# Designing a minibinder for a histidine phosphatase family protein

The target is a histidine phosphatase family protein.

Target sequence: MKTLLLLRHAKSSWKQPELNDHERPLNKRGKKEAPKVGEYLKANDLVPDLILSSTARRAHDTAQAVAEESGYAKEIELYQDLYLSDTDCYLDILQRLPDTATRVLVVGHNPDLDELLTLLTDVNEHMNTAALAQIDLPISSWNELNEATDGRLQKLWVPREG

Starting binder: MTEAERARARFYELYGELEELKKVMNLVYMKIRRLRRIGEKSASDRRQLAEAQAKLARLKGEIRRKHAEIRELDKLF

Co-folded model of the target and the binder:
């Protein structure tokens, strides 16, 4: 009934060691890969109704590139609590979403996203940078979402074709 | 080393510790999901589920404490 798209931010740079972690930017590869996620979403009729992102620069920049390339026209909702987070924080934010949002993209970080994927599905797989997990949630309202929700992973996609 | 350099080193040390704790937590989640699916649970099954849930709570507490420390360190460098 609801679709949750989990996206791990694109690859970030370590070339500016003076920056704190929150401010680390995307590297050259990450800047090329982030728009490809947007292209994928548009081509597959998966453009979200709502984009949520961590406030970290690398996550926000990934979300922005995805929004631009997919044609998503609304504001990106930024959450500090999605940075250095856990499954309880993700669930709390998702549980409060309006039910008019039927397809929601969340751009965040590992290990948090691997953890959430495992919690919501039977899949314990590693999400690489710019990996996109498409999860079907058998709920009618976001306030029904909890640790016992039995989600189904439809696709784990990466920008590089294998 | 400068205080900023020490804070950065500690930040990434804690980050690694969090990654390891979350790997353990993922295994606990999988155990809880498996135990919930047992239709007629034995006394042993119920005990194992309670123990797994208690372990999950302890891990969440430790993770929350480390998150608080790591966020303060991020402000220092």

All structures and binding outcomes here are computed predictions, with no experimental measurement behind them.

## The binder's second helix

What does Arg71Lys do to the starting binder? Predicted affinity is far higher. Arg71 hydrogen-bonds to the backbone of target Tyr83 and Leu84, whereas lysine rests against Leu84, so its slimmer tip may fit this loop better. The substitution is kept, and this design becomes the reference, the best so far, on which new designs are built and against which they are judged.

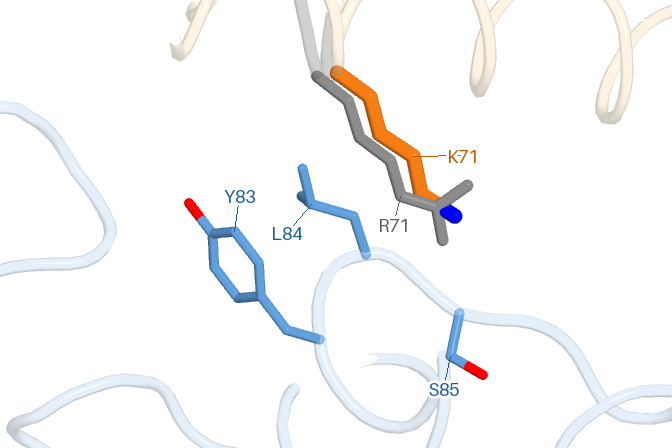
Arg71Lys beside target Tyr83, Leu84 and Ser85, with the old side chain gray, the new one orange and target residues blue. These views use one predicted model apiece and draw its polar contacts as dashes; the description keeps to bonds found in a majority of the models.

How does the charge reversal Arg64Glu fare? It ranks worse and is dropped. Neither side chain holds a steady target contact, but binder Lys60 loses its salt bridge to target Glu147. Added negative charge probably suits this acidic surface poorly.

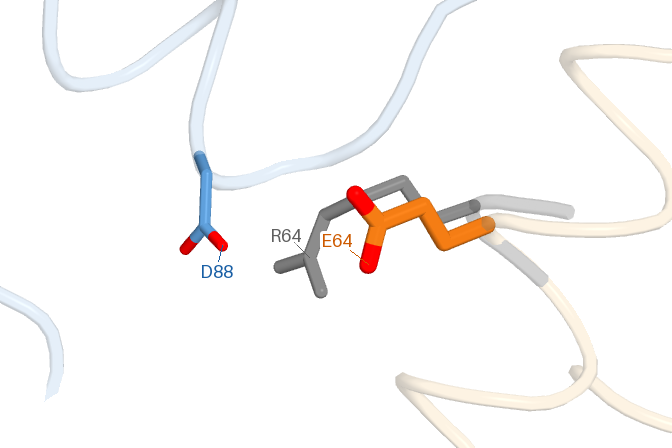
Arg64Glu near target Asp88.

## Across the two-helix face

What follows from Phe11Lys/Asn26Arg/Phe77Val? The design ranks far worse and cannot be reliably placed on the target. In the reference, Phe11 lies against target Asp21 and Leu84, Asn26 meets target Thr118 and Asn124, and Phe77 touches target Asn20. Lost aromatic packing may contribute, but the three effects cannot be separated.

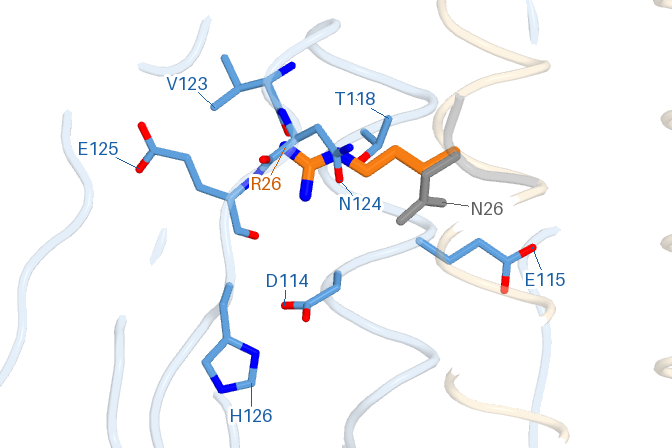
Asn26Arg laid onto the reference pose, near target Glu115, Thr118 and Asn124.

And Tyr12Gln/Leu18Gln/Asp74Gln? This set is predicted to be strongly deleterious, leaving the bound arrangement uncertain. Binder Tyr12 and Asp74 both hydrogen-bond to target Asp21 in the reference, and also meet target Trp14 and Tyr83, respectively, while binder Leu18 only grazes target Pro111. Glutamine can hydrogen-bond too, but may lack the shape these sites need.

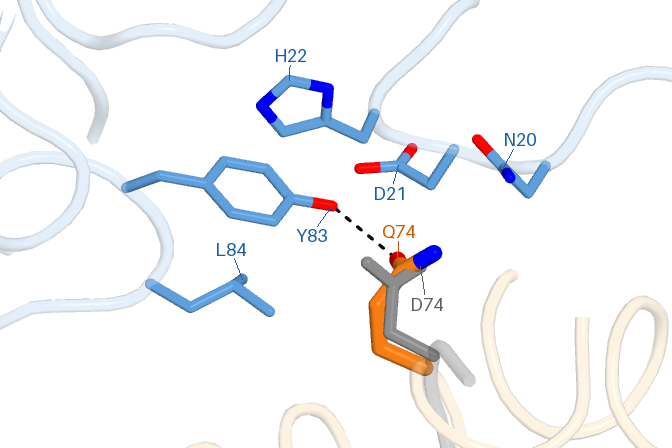
Asp74Gln with target Asn20, Asp21, His22 and Tyr83.

Does Arg34Asn make a difference? It is expected to reduce affinity. Neither residue consistently touches the target. Elsewhere, binder Arg33 and Arg37 gain salt bridges to target Asp122, while binder Asn26 and His67 each lose a hydrogen bond. These mixed shifts offer no clear explanation.

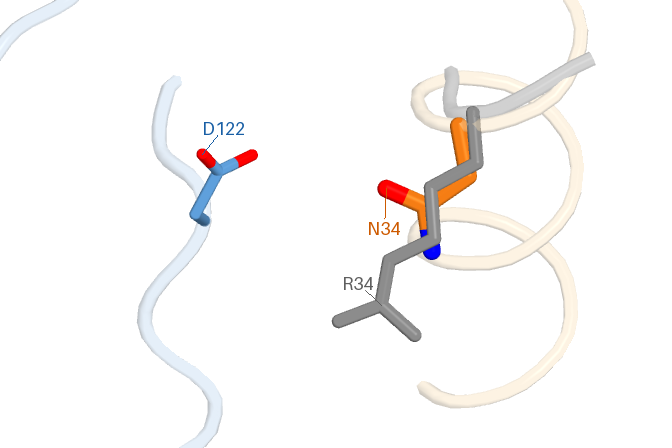
Arg34Asn near target Asp122.

Where does Ala4Lys/Arg37Lys/His67Tyr rank? It ranks worse than the reference. Position 4 stays out of steady contact, and Lys37 preserves the salt bridge to target Asp150. Tyr67 still lies against target Leu84 and Ser85, but hydrogen-bonds to Asp112 in place of the Ser85 backbone. Binder Ile70 also leaves target Leu84, suggesting a poorer fit at this loop, though no single substitution can be blamed.

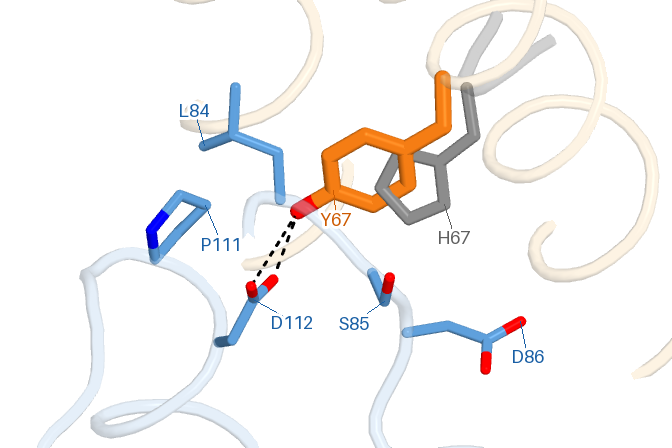
His67Tyr among target Leu84, Ser85 and Asp112.

## Along the first helix

What happens with Arg36Lys, which keeps the charge? Predicted affinity is far lower. Arg36 only brushes target Glu147 and Ala148, and lysine has no lasting contact. Binder Arg33 loses a hydrogen bond to the backbone of target Leu120, although it and Arg37 gain salt bridges to target Asp122. The contacts do not account for so large a drop.

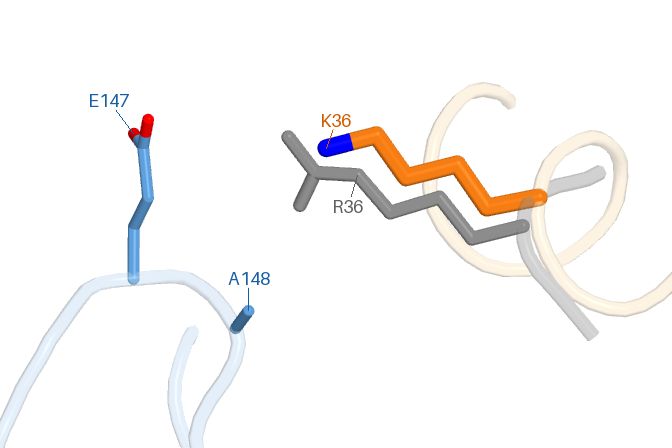
Arg36Lys near target Glu147 and Ala148.

How does the bulkier Leu18Phe compare? It is predicted to bind more weakly. Like leucine, the ring scarcely reaches target Pro111, and binder Met25 comes away from target Glu115. The bulk may disturb neighboring packing, despite some new polar contacts elsewhere.

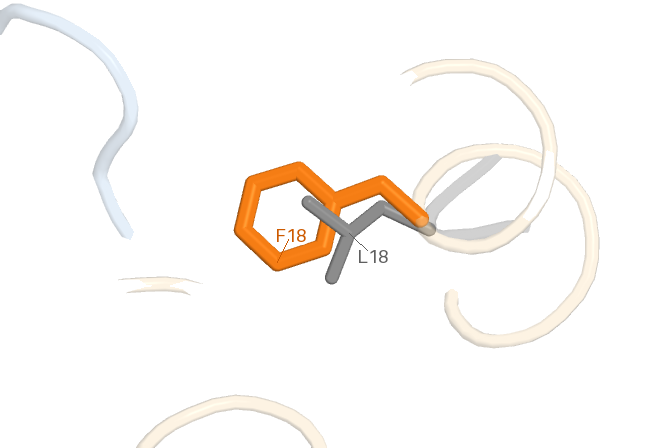
Leu18Phe, with no target residue close enough to draw.

What comes of exchanging rings with Phe11His? The design ranks far worse. Phenylalanine contacts target Asp21 and Leu84, while histidine contacts Asp21 and Trp14. Binder Arg8 and Tyr12 also lose their hydrogen bonds to target Pro17 and Asp21. The larger, less polar ring seems to help seat this end of the helix.

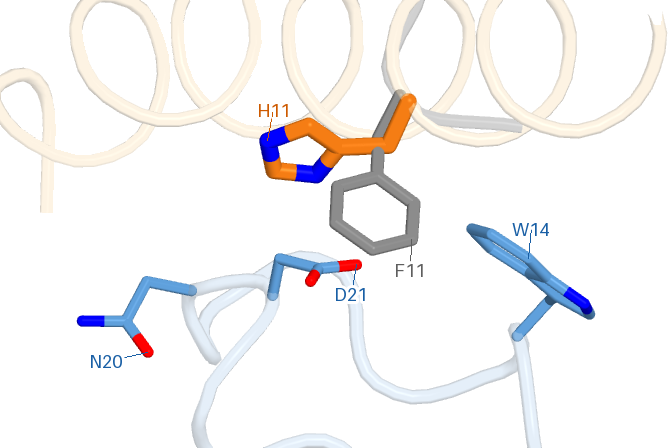
Phe11His with target Trp14, Asn20 and Asp21, the old binder laid onto the new pose.

## The center, around target Pro111

What is the effect of Tyr15Val/Leu18Met/His67Asn? It is predicted to be deleterious, so the reference still carries only Arg71Lys. Valine loses the tyrosine's packing against target Leu84 and Pro111 and its hydrogen bond to the Asn110 backbone. Met18 remains peripheral, and Asn67 hydrogen-bonds to the backbone of target Leu84 and Ser85 without histidine's packing. Together, the smaller side chains probably leave the center underfilled.

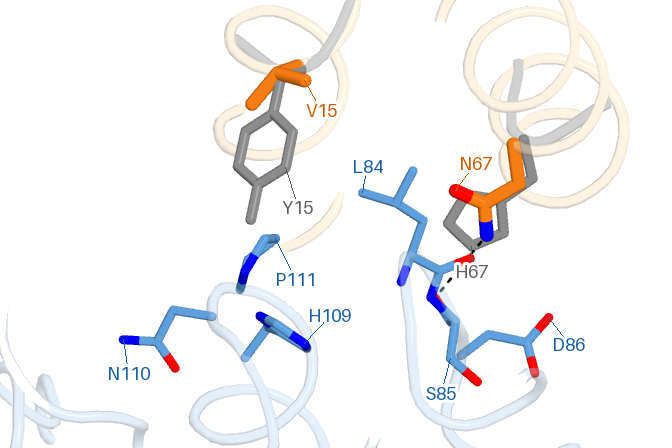
His67Asn and Tyr15Val around target Leu84, Ser85, Asn110 and Pro111.

How does Leu18Ser/Lys22Val/Ile63Lys fare? It is predicted to bind more tightly and becomes the reference. Val22 keeps the packing against target Pro111 and Glu115 but gives up lysine's salt bridges to Asp112 and Glu115 and its hydrogen bond to Ser85. Lys63 takes over both bridges from a position where isoleucine had no steady contact, and Ser18 stays at the margin. The second helix may be a better place to supply this charge, though the three substitutions are only tested together.

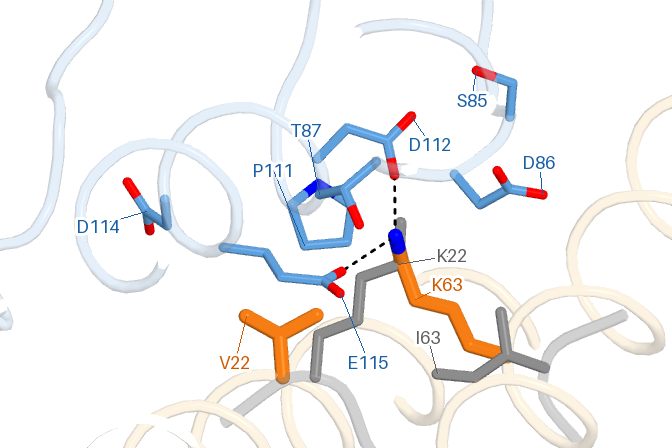
Lys22Val and Ile63Lys facing target Pro111, Asp112 and Glu115.

## The target's surrounding loops

What does Arg33Phe/Gly61Glu/His67Tyr do? It is predicted to be neutral and is not kept. Arg33 forms salt bridges with target Asp122 and Asp150 and hydrogen-bonds to nearby backbone, whereas phenylalanine lies against those aspartates and Thr121. Tyr67 trades backbone hydrogen bonds for one to target Asp112, and position 61 remains without a partner. New packing may offset the lost polar contacts.

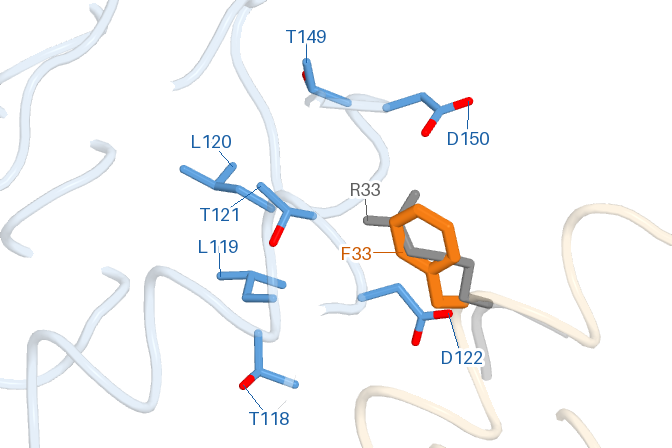
Arg33Phe beside target Thr121, Asp122 and Asp150.

What about Leu56Val/Lys60Arg/Asp74Ala? Predicted affinity is lower. Val56 loses a faint contact with target Glu147, and Arg60 keeps the salt bridge to Glu147 but not the one to target Asp88. Ala74 retains only a backbone hydrogen bond to target Asp21, where aspartate also engages Asn20, His22 and Tyr83. The thinner polar network is a plausible cause.

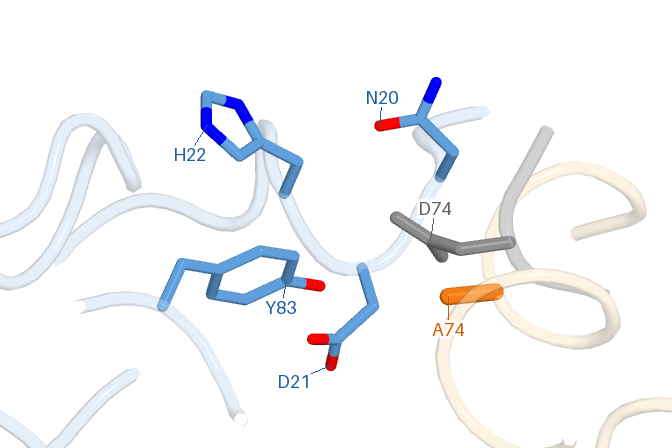
Asp74Ala with target Asn20, Asp21, His22 and Tyr83.

Where does Ser18Leu/Glu19Arg/Arg33Leu land? It is expected to reduce affinity sharply, and no dependable complex emerges. Leu18 restores a residue tolerated earlier, Arg19 reverses a charge beside target Pro111, and Leu33 cannot make arginine's salt bridges. Since the design containing Phe33 holds its rank, losing those bridges may not be the whole explanation.

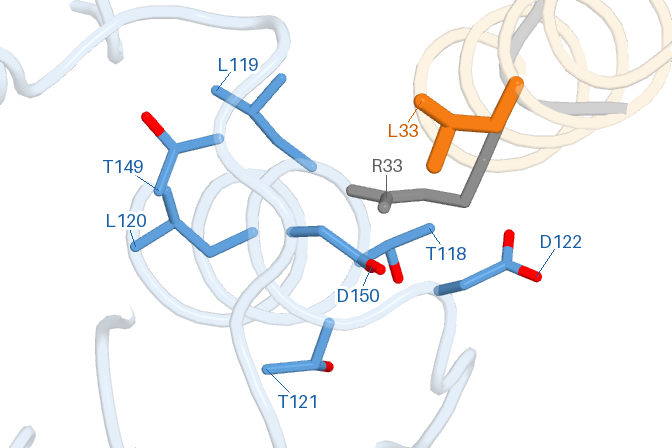
Arg33Leu laid onto the reference pose, near target Leu119, Asp122 and Asp150.

How does Arg8Ser/Lys60Tyr/Asp74Ala compare? It ranks worse. Ser8 loses the hydrogen bond to the backbone of target Pro17. Tyr60 replaces lysine's salt bridges with packing and hydrogen bonds at target Asp86 and Asp88, while Ala74 merely skims target Asn20. Both designs containing Asp74Ala rank lower, which suggests a role for the aspartate without isolating it.

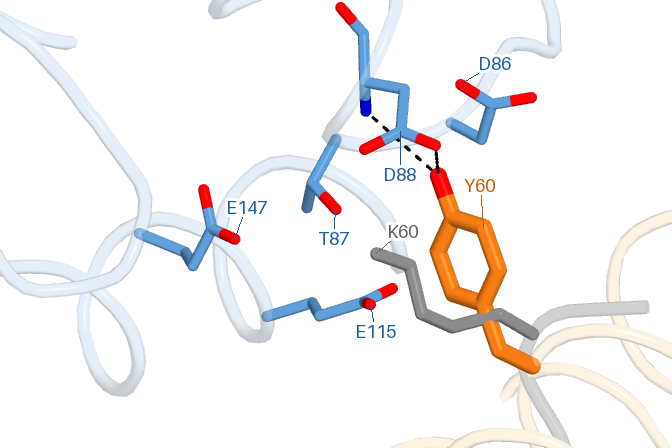
Lys60Tyr near target Asp86, Asp88 and Glu147.

Does Tyr15His alter the prediction? Predicted affinity is about the same, and the reference stands. Histidine keeps the hydrogen bond to the backbone of target Asn110, while packing moves from Asn110 and Pro111 to Leu84. Either polar ring appears able to serve here.

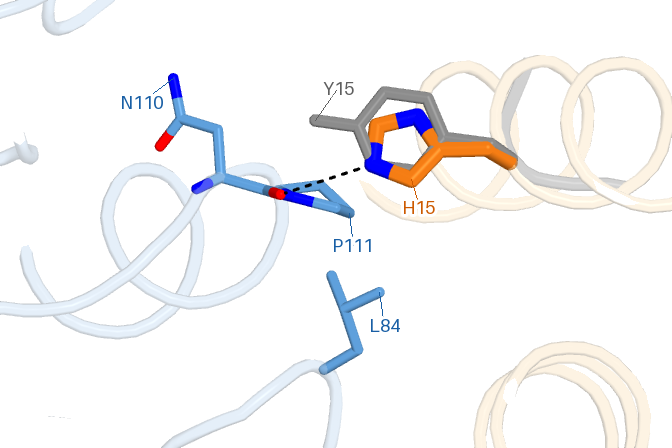
Tyr15His among target Leu84, Asn110 and Pro111.

## The whole interface

The best design carries Leu18Ser/Lys22Val/Ile63Lys/Arg71Lys and ranks far better than the start, with a confidently predicted interface.

Final sequence: MTEAERARARFYELYGESEELVKVMNLVYMKIRRLRRIGEKSASDRRQLAEAQAKLARLKGEKRRKHAEIKELDKLF

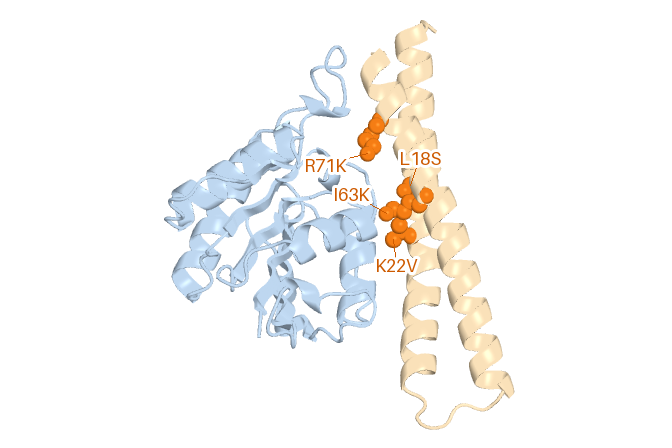
The final complex, with the target pale blue, the binder pale orange and side chains that differ from the start as orange spheres.

The predictions favor positive side chains facing the target's acidic patches: binder Lys63 at Asp112 and Glu115, with a small nonpolar Val22 nearby; binder Lys60 and Arg64 around Asp88; and binder Arg33 and Arg37 at Asp150. Phenylalanine is tolerated at position 33 in one combination.

Against the target's loops, they favor lysine over arginine at binder position 71, phenylalanine over histidine at 11, and a hydrogen-bonding ring at 15. Binder Tyr12, Asn26, His67 and Asp74 combine hydrogen bonds with packing, though the evidence for each comes from grouped substitutions.

The predictions argue against an acid at binder position 64, a bulky ring at 18 and probably alanine at 74. They also favor keeping Arg34 and Arg36, which shows that a residue with little direct contact is not necessarily free to change.